Researcher: The target is a bacterial plasmid stabilization system protein: MTFKDVYILKDAVNDLEDGKIFYDQQELGVGDYFWDSVLADMESLMIHAGIHKKSNALHQMLAKRFPYVIYYEIKNDIVYVVAVLPMRRNPVWIIKKLEERS

The starting nanobody, numbered sequentially along its chain, is: EVQLVESGGGLVQTGDSLRLSCAASGSDVLVLKWAWFRQAPGKQRELVARVVGASRTDYADFAKVRFTISRDTAKQTVYLQMSSLRPEDTAVYYCAVELFDRYYWGQGTQVTVSS

Here is the predicted structure of the unmutated complex.
Amino acid sequence: MTFKDVYILKDAVNDLEDGKIFYDQQELGVGDYFWDSVLADMESLMIHAGIHKKSNALHQMLAKRFPYVIYYEIKNDIVYVVAVLPMRRNPVWIIKKLEERS
Amino acid sequence: EVQLVESGGGLVQTGDSLRLSCAASGSDVLVLKWAWFRQAPGKQRELVARVVGASRTDYADFAKVRFTISRDTAKQTVYLQMSSLRPEDTAVYYCAVELFDRYYWGQGTQVTVSS
Repeated sequence: MTFKDVYILKDAVNDLEDGKIFYDQQELGVGDYFWDSVLADMESLMIHAGIHKKSNALHQMLAKRFPYVIYYEIKNDIVYVVAVLPMRRNPVWIIKKLEERS
Repeated sequence: EVQLVESGGGLVQTGDSLRLSCAASGSDVLVLKWAWFRQAPGKQRELVARVVGASRTDYADFAKVRFTISRDTAKQTVYLQMSSLRPEDTAVYYCAVELFDRYYWGQGTQVTVSS
């Protein structure tokens, strides 16, 4: 139940920025809400990491308010968020994207 | 290696307000843990305020009423809003981030409060 920390890797930060841009283009200000909401989801991993679905060493947590999946791994009691990707993407595309980051 | 750049310090009068800023760059991860410290001449560096979680902030007793820490995570920037400044607030103010159980420090920005 007690992880040392949650770190959001640079590729995942870029994913968040892409999402922020996308939602701001729909309605100004929604991008900030997206960012803050998904960040809060990721910080909840301090308590809830390891309980989510896992495939090939990556756990997958559904974001609460946006159709995104948070992909993370655990090393030495530290959570590393590797990607934050839209839920409705082609599964082959998702796998390829994650492999590019390993 | 993370690099921190503080700004916003200066000479002000008693009762004035001042906003300090600190921007982080060069980190391989998103910086989430921020702090402001200060060091007056001849004294040890002391915590002013920190942000340690999604919404958790901690303040030193002297800062609880007059100072506000905030962060803009998207810009990787932390702020310290200081109000009702007093001569005893005169110090070098340092931005700090905590990553991988280590602190990284800025060069500091001088705040001088005159009578």

Modeller: All structures and binding outcomes here are computed predictions, not measurements.

Researcher: If Val31Ile, Gly53Leu and Asp101Gly were the only changes to this binder, would binding remain the same?

Modeller: No, predicted binding would increase greatly. In CDR2, Gly53 only grazes target Glu43, whereas leucine packs against target Val6 and Met46, plausibly burying hydrophobic surface. Framework Thr73 gains a hydrogen bond to target Trp35. Ile31 and Gly101 make no steady contact, but may still contribute. This design becomes the parent for the next step.

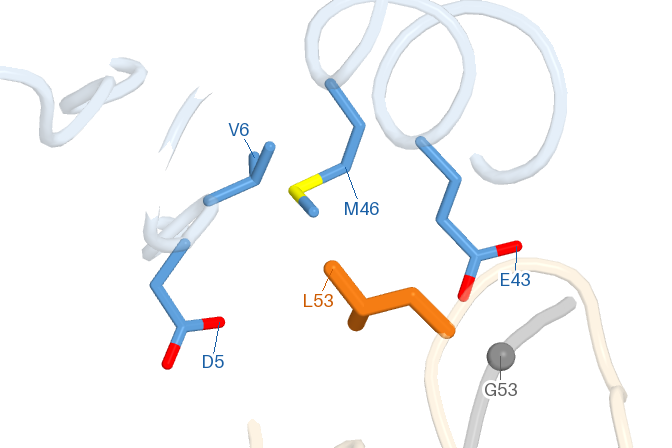
Gly53Leu, with the old residue gray, the new orange, and target Asp5, Val6, Glu43 and Met46 blue. The close-ups each come from a single predicted structure, whose polar contacts are dashed; the text follows the consensus of the predictions, so the two can differ.

Researcher: Does the nanobody bind better with Val29Pro, Leu30Tyr and Phe100Ile?

Modeller: No, it is predicted to bind far worse, so the parent stays. No reliable pose emerges. The parent's Leu30, in CDR1, pairs its backbone with target Ile8 and packs against target Ile8, Val13 and Trp35. Tyrosine might crowd that patch, and proline might distort the loop.

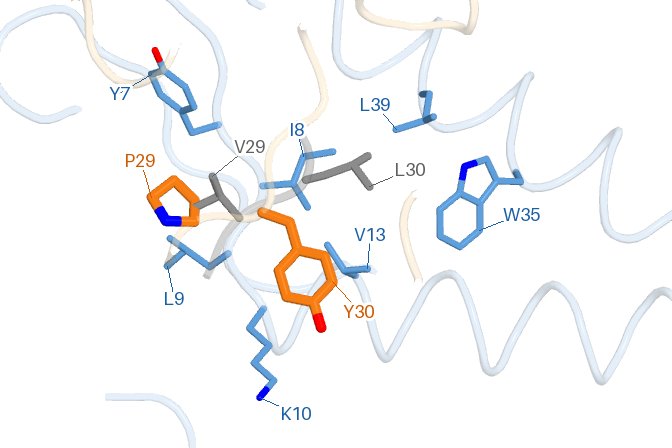
Leu30Tyr and Val29Pro with target Tyr7, Ile8, Val13 and Trp35.

Researcher: Is it true that Asp28Ser, Leu30Gly and Leu99Ile would leave binding unaffected?

Modeller: No, predicted binding would drop sharply. Gly30 keeps the backbone bond to target Ile8 but has no side chain to cover the hydrophobic patch. Ser28 loses the backbone bond to target Lys10. Both losses could matter, while position 99 just brushes target Tyr7 either way.

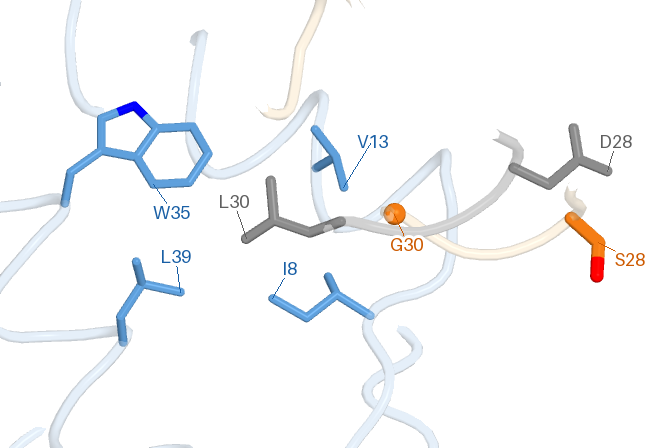
Leu30Gly and Asp28Ser with target Ile8, Val13 and Trp35.

Researcher: Do Trp34Gly, Val52Arg and Arg102Glu help or hurt?

Modeller: They hurt predicted binding badly. None of the original residues steadily contacts the target. Arg52 gains a salt bridge to target Glu43, but in a different pose. Removing the binder's bulky Trp34 may undermine support for its loops.

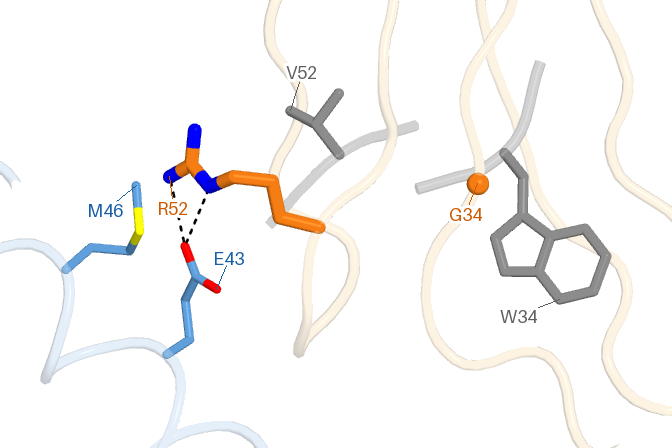
Val52Arg and Trp34Gly with target Glu43 and Met46.

Researcher: If Val29Ala, Ser55Asp and Arg102Glu were the only differences from the parent, would binding stay the same?

Modeller: No, it is predicted to increase, and this becomes the parent. Val29 packs against target Tyr7, Ile8 and Leu9; alanine keeps only Leu9. In CDR3, however, Leu99 now rests on target Tyr7 and Phe100 reaches target Leu9, perhaps because alanine leaves room. Asp55 and Glu102 make no steady contact, and their share is unclear.

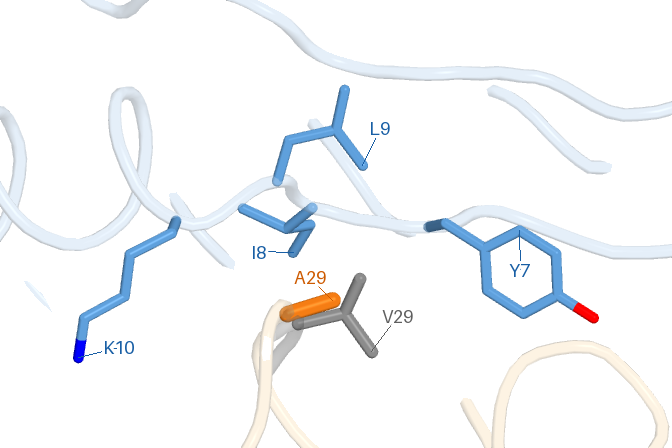
Val29Ala with target Tyr7, Ile8 and Leu9.

Researcher: Is binding better with Leu32Ile, Leu53Ala and Leu99Thr?

Modeller: No, the prediction is far worse. Ile32 gains packing against target Ile8, but Ala53 gives up leucine's close fit to target Val6, Glu43 and Met46, and Thr99 hardly reaches target Tyr7. Binder Leu30 and Thr73 also lose contacts with target Trp35. The smaller side chains probably bury too little.

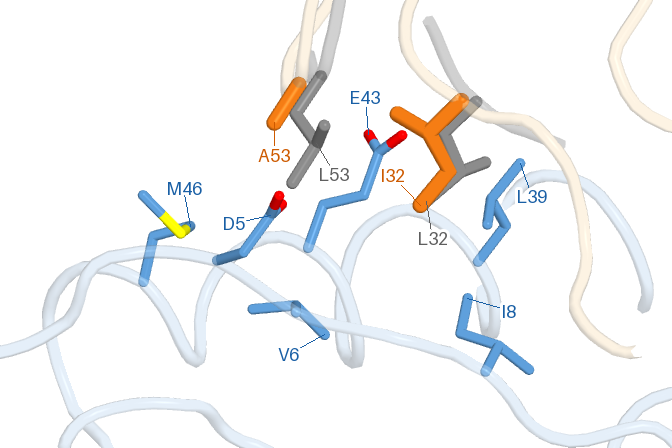
Leu53Ala and Leu32Ile with target Val6, Ile8, Glu43 and Met46.

Researcher: Would Leu30Ile, Lys33His and Ala54Val leave binding unaffected?

Modeller: No, modelled binding would fall steeply, with no dependable pose. Histidine, shorter and mostly neutral, is unlikely to preserve Lys33's salt bridge to target Asp5. Isoleucine and valine branch near the backbone, which might disturb their respective backbone bonds to target Ile8 and Glu43.

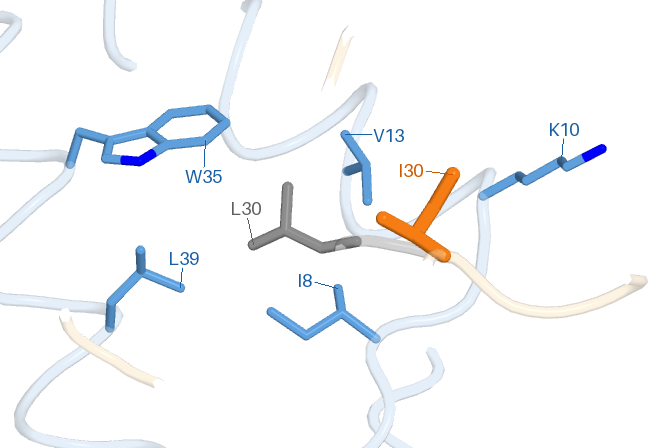
Leu30Ile with target Ile8, Val13 and Trp35.

Researcher: Do Ser27Thr, Ala29Ile and Phe100Tyr help or hurt?

Modeller: They hurt greatly in the prediction. Ile29 adds packing against target Tyr7 while binder Leu99 loses it, suggesting competition for space. Tyr100 holds target Tyr7 but lets go of Leu9, and Thr27 loses a faint contact with target Lys10.

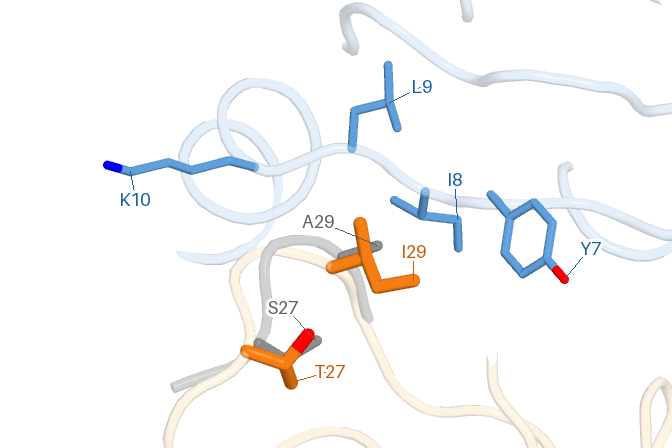
Ala29Ile and Ser27Thr with target Tyr7, Leu9 and Lys10.

Researcher: With only Ala29His, Leu30Val and Leu32Phe, would binding remain the same?

Modeller: No, it is expected to decrease. His29 hydrogen-bonds to target Tyr7, and Phe32 covers target Ile8, Val13, Trp35 and Leu39. But the pose shifts, losing the backbone bonds to target Ile8 and Lys10 and framework Arg71's salt bridge to target Glu43. The added packing apparently cannot compensate.

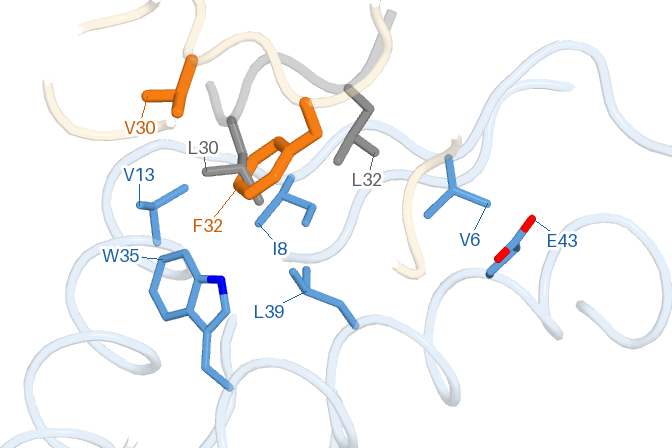
Leu32Phe and Leu30Val with target Ile8, Val13, Trp35 and Leu39.

Researcher: Does the nanobody bind better with Ser27Arg, Lys33Arg and Leu99Met?

Modeller: No, computed binding is far worse. In the parent, Lys33 pairs with target Asp5 and Leu99 lies against target Tyr7. Their replacements preserve charge and hydrophobicity, so shape or the added Arg27 may matter, but the pose is too uncertain to tell.

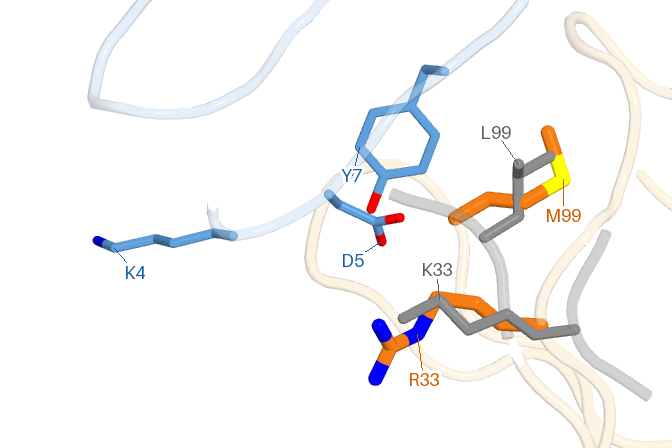
Lys33Arg and Leu99Met with target Lys4, Asp5 and Tyr7.

Researcher: Is it true that Ala29Leu, Leu32Met and Phe100Leu would make no difference?

Modeller: No, predicted binding would drop a long way. Leu29 adds packing against target Tyr7 and Met32 against target Ile8, while Leu100 keeps target Tyr7 but loses Leu9. The aromatic ring may be missed, though the contacts hardly explain so large a fall.

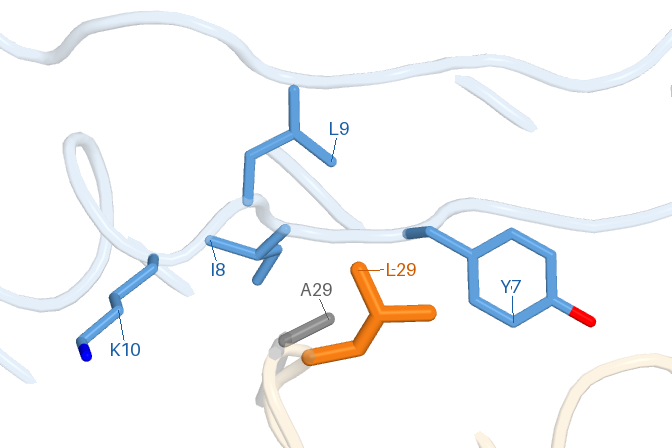
Ala29Leu with target Tyr7 and Leu9.

Researcher: Do Leu32Ile, Leu53Ala and Leu99Gly help or hurt?

Modeller: They hurt modelled binding severely, and the binder cannot be placed reliably. This resembles the earlier step with Thr99, again trimming the leucines that cover target Val6, Met46 and Tyr7. Glycine may also loosen CDR3.

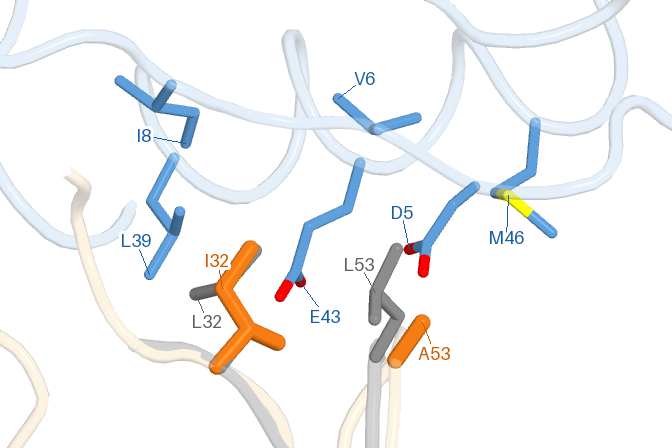
Leu53Ala and Leu32Ile, laid onto the parent's pose, with target Val6, Ile8 and Met46.

Researcher: If only Lys33Gln, Leu53Thr and Ala54Val were introduced, would binding hold steady?

Modeller: No, it is predicted to decrease greatly. Neutral Gln33 loses the salt bridge to target Asp5. Thr53 still meets target Glu43 and Met46 but not Val6, and Val54 retains the backbone bond to Glu43. The losses seem to outweigh gains elsewhere, including binder Glu98's hydrogen bond to target Tyr7.

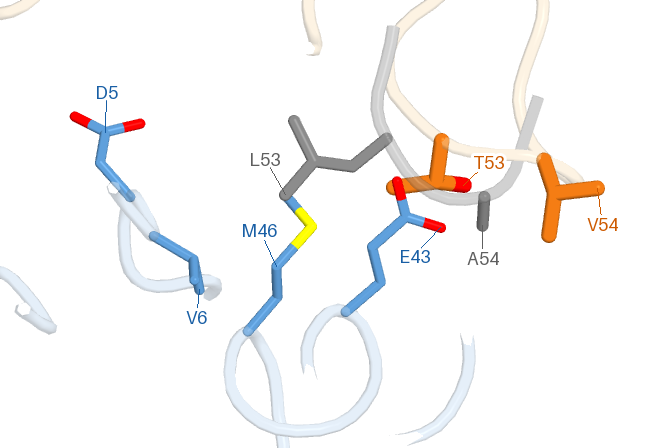
Leu53Thr and Ala54Val with target Val6, Glu43 and Met46.

Researcher: Is the target bound better with Ala29Lys, Leu30Phe and Phe100Tyr?

Modeller: No, far worse by prediction, without a trustworthy pose. All three enlarge side chains that sit along target Tyr7, Ile8 and Leu9 in the parent, so crowding is a possible cause.

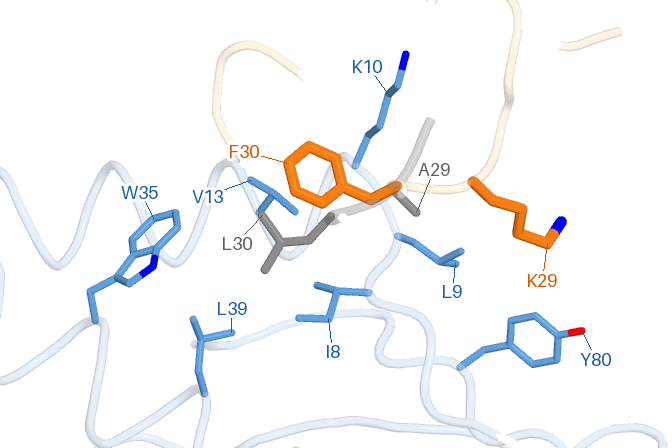
Leu30Phe and Ala29Lys with target Ile8, Leu9, Val13 and Trp35.

Researcher: Is it true that Asp28Trp, Leu99Tyr and Phe100Leu would leave binding unaffected?

Modeller: No, computed binding would drop sharply. Trp28 keeps the backbone bond to target Lys10. However, Tyr99 loses the packing against target Tyr7, and Leu100 loses both its backbone bond there and its contact with target Leu9. That suggests a poorer CDR3 fit.

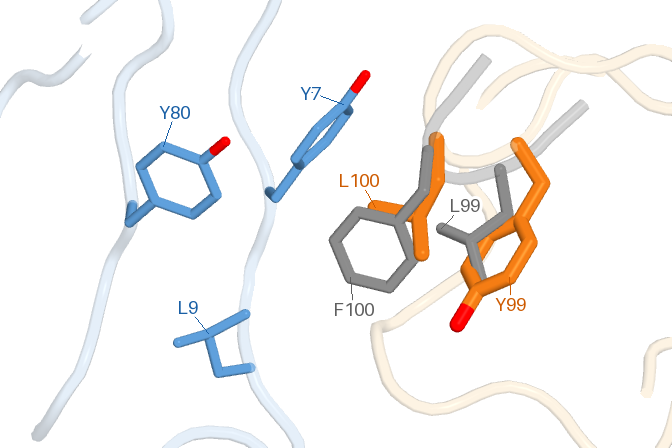
Phe100Leu and Leu99Tyr with target Tyr7, Leu9 and Tyr80.

Researcher: Do Ala29Glu, Leu99Asp and Gly101Phe help or hurt?

Modeller: They hurt predicted binding heavily, leaving the pose uncertain. Ala29 and Leu99 lie against target Leu9 and Tyr7 respectively, where burying carboxylates would probably be costly. Phe101 adds bulk where glycine only skims target Tyr7.

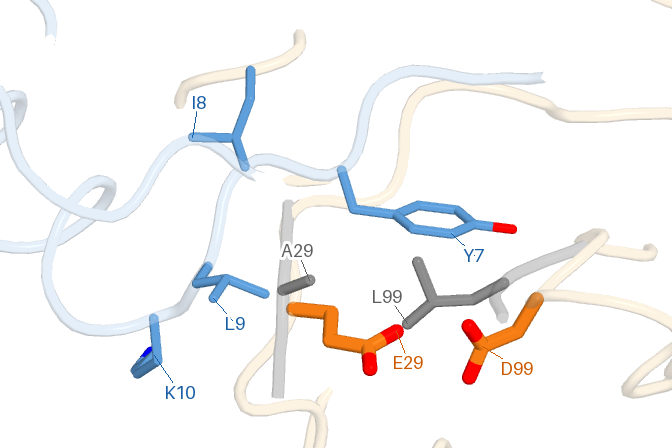
Ala29Glu and Leu99Asp, laid onto the parent's pose, with target Tyr7 and Leu9.

Researcher: If Ala29Val, Leu53Gly and Asp55Ser were the only differences, would binding remain the same?

Modeller: No, predicted binding would decrease greatly. All three restore starting residues. Gly53 gives up the packing against target Val6, Glu43 and Met46, a likely cost. Val29 trades target Leu9 for Tyr7, and position 55 still lacks steady contact. Binder Arg71 also loses its salt bridge, and Thr73 its hydrogen bond.

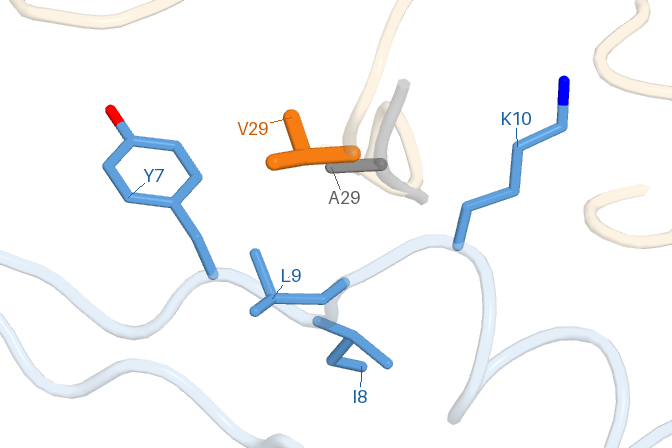
Ala29Val with target Tyr7, Ile8 and Leu9.

Researcher: Which design comes out best?

Modeller: The parent from the fifth step, carrying Val29Ala, Val31Ile, Gly53Leu, Ser55Asp, Asp101Gly and Arg102Glu. It is predicted to bind far better than the start, with a confidently modelled interface: EVQLVESGGGLVQTGDSLRLSCAASGSDALILKWAWFRQAPGKQRELVARVVLADRTDYADFAKVRFTISRDTAKQTVYLQMSSLRPEDTAVYYCAVELFGEYYWGQGTQVTVSS

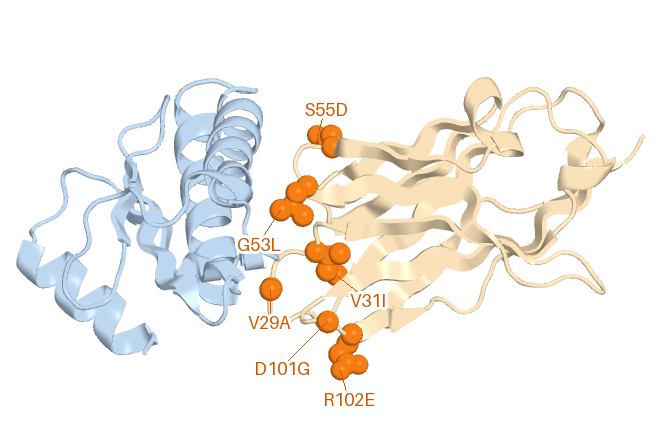
The final complex, with the target pale blue, the binder pale orange and the changed side chains as orange spheres.

Researcher: What does this target want from a binder?

Modeller: The predictions favor backbone bonds from binder positions 28 and 30 to target Lys10 and Ile8, supported by hydrophobic packing. That means leucine at 30 for target Ile8, Val13 and Trp35, and leucine at 53 for target Val6 and Met46. Around target Tyr7 and Leu9, they favor a small Ala29 alongside Leu99 and aromatic Phe100.

The favored polar contacts are salt bridges from binder Lys33 and Arg71 to target Asp5 and Glu43, and hydrogen bonds from binder Thr73 to target Trp35 and the Ala54 backbone to target Glu43.

They disfavor shrinking position 53, enlarging 29, or replacing Leu30, Lys33, Leu99 or Phe100, even with similar residues. Because the changes come in groups, each single-position preference remains an inference.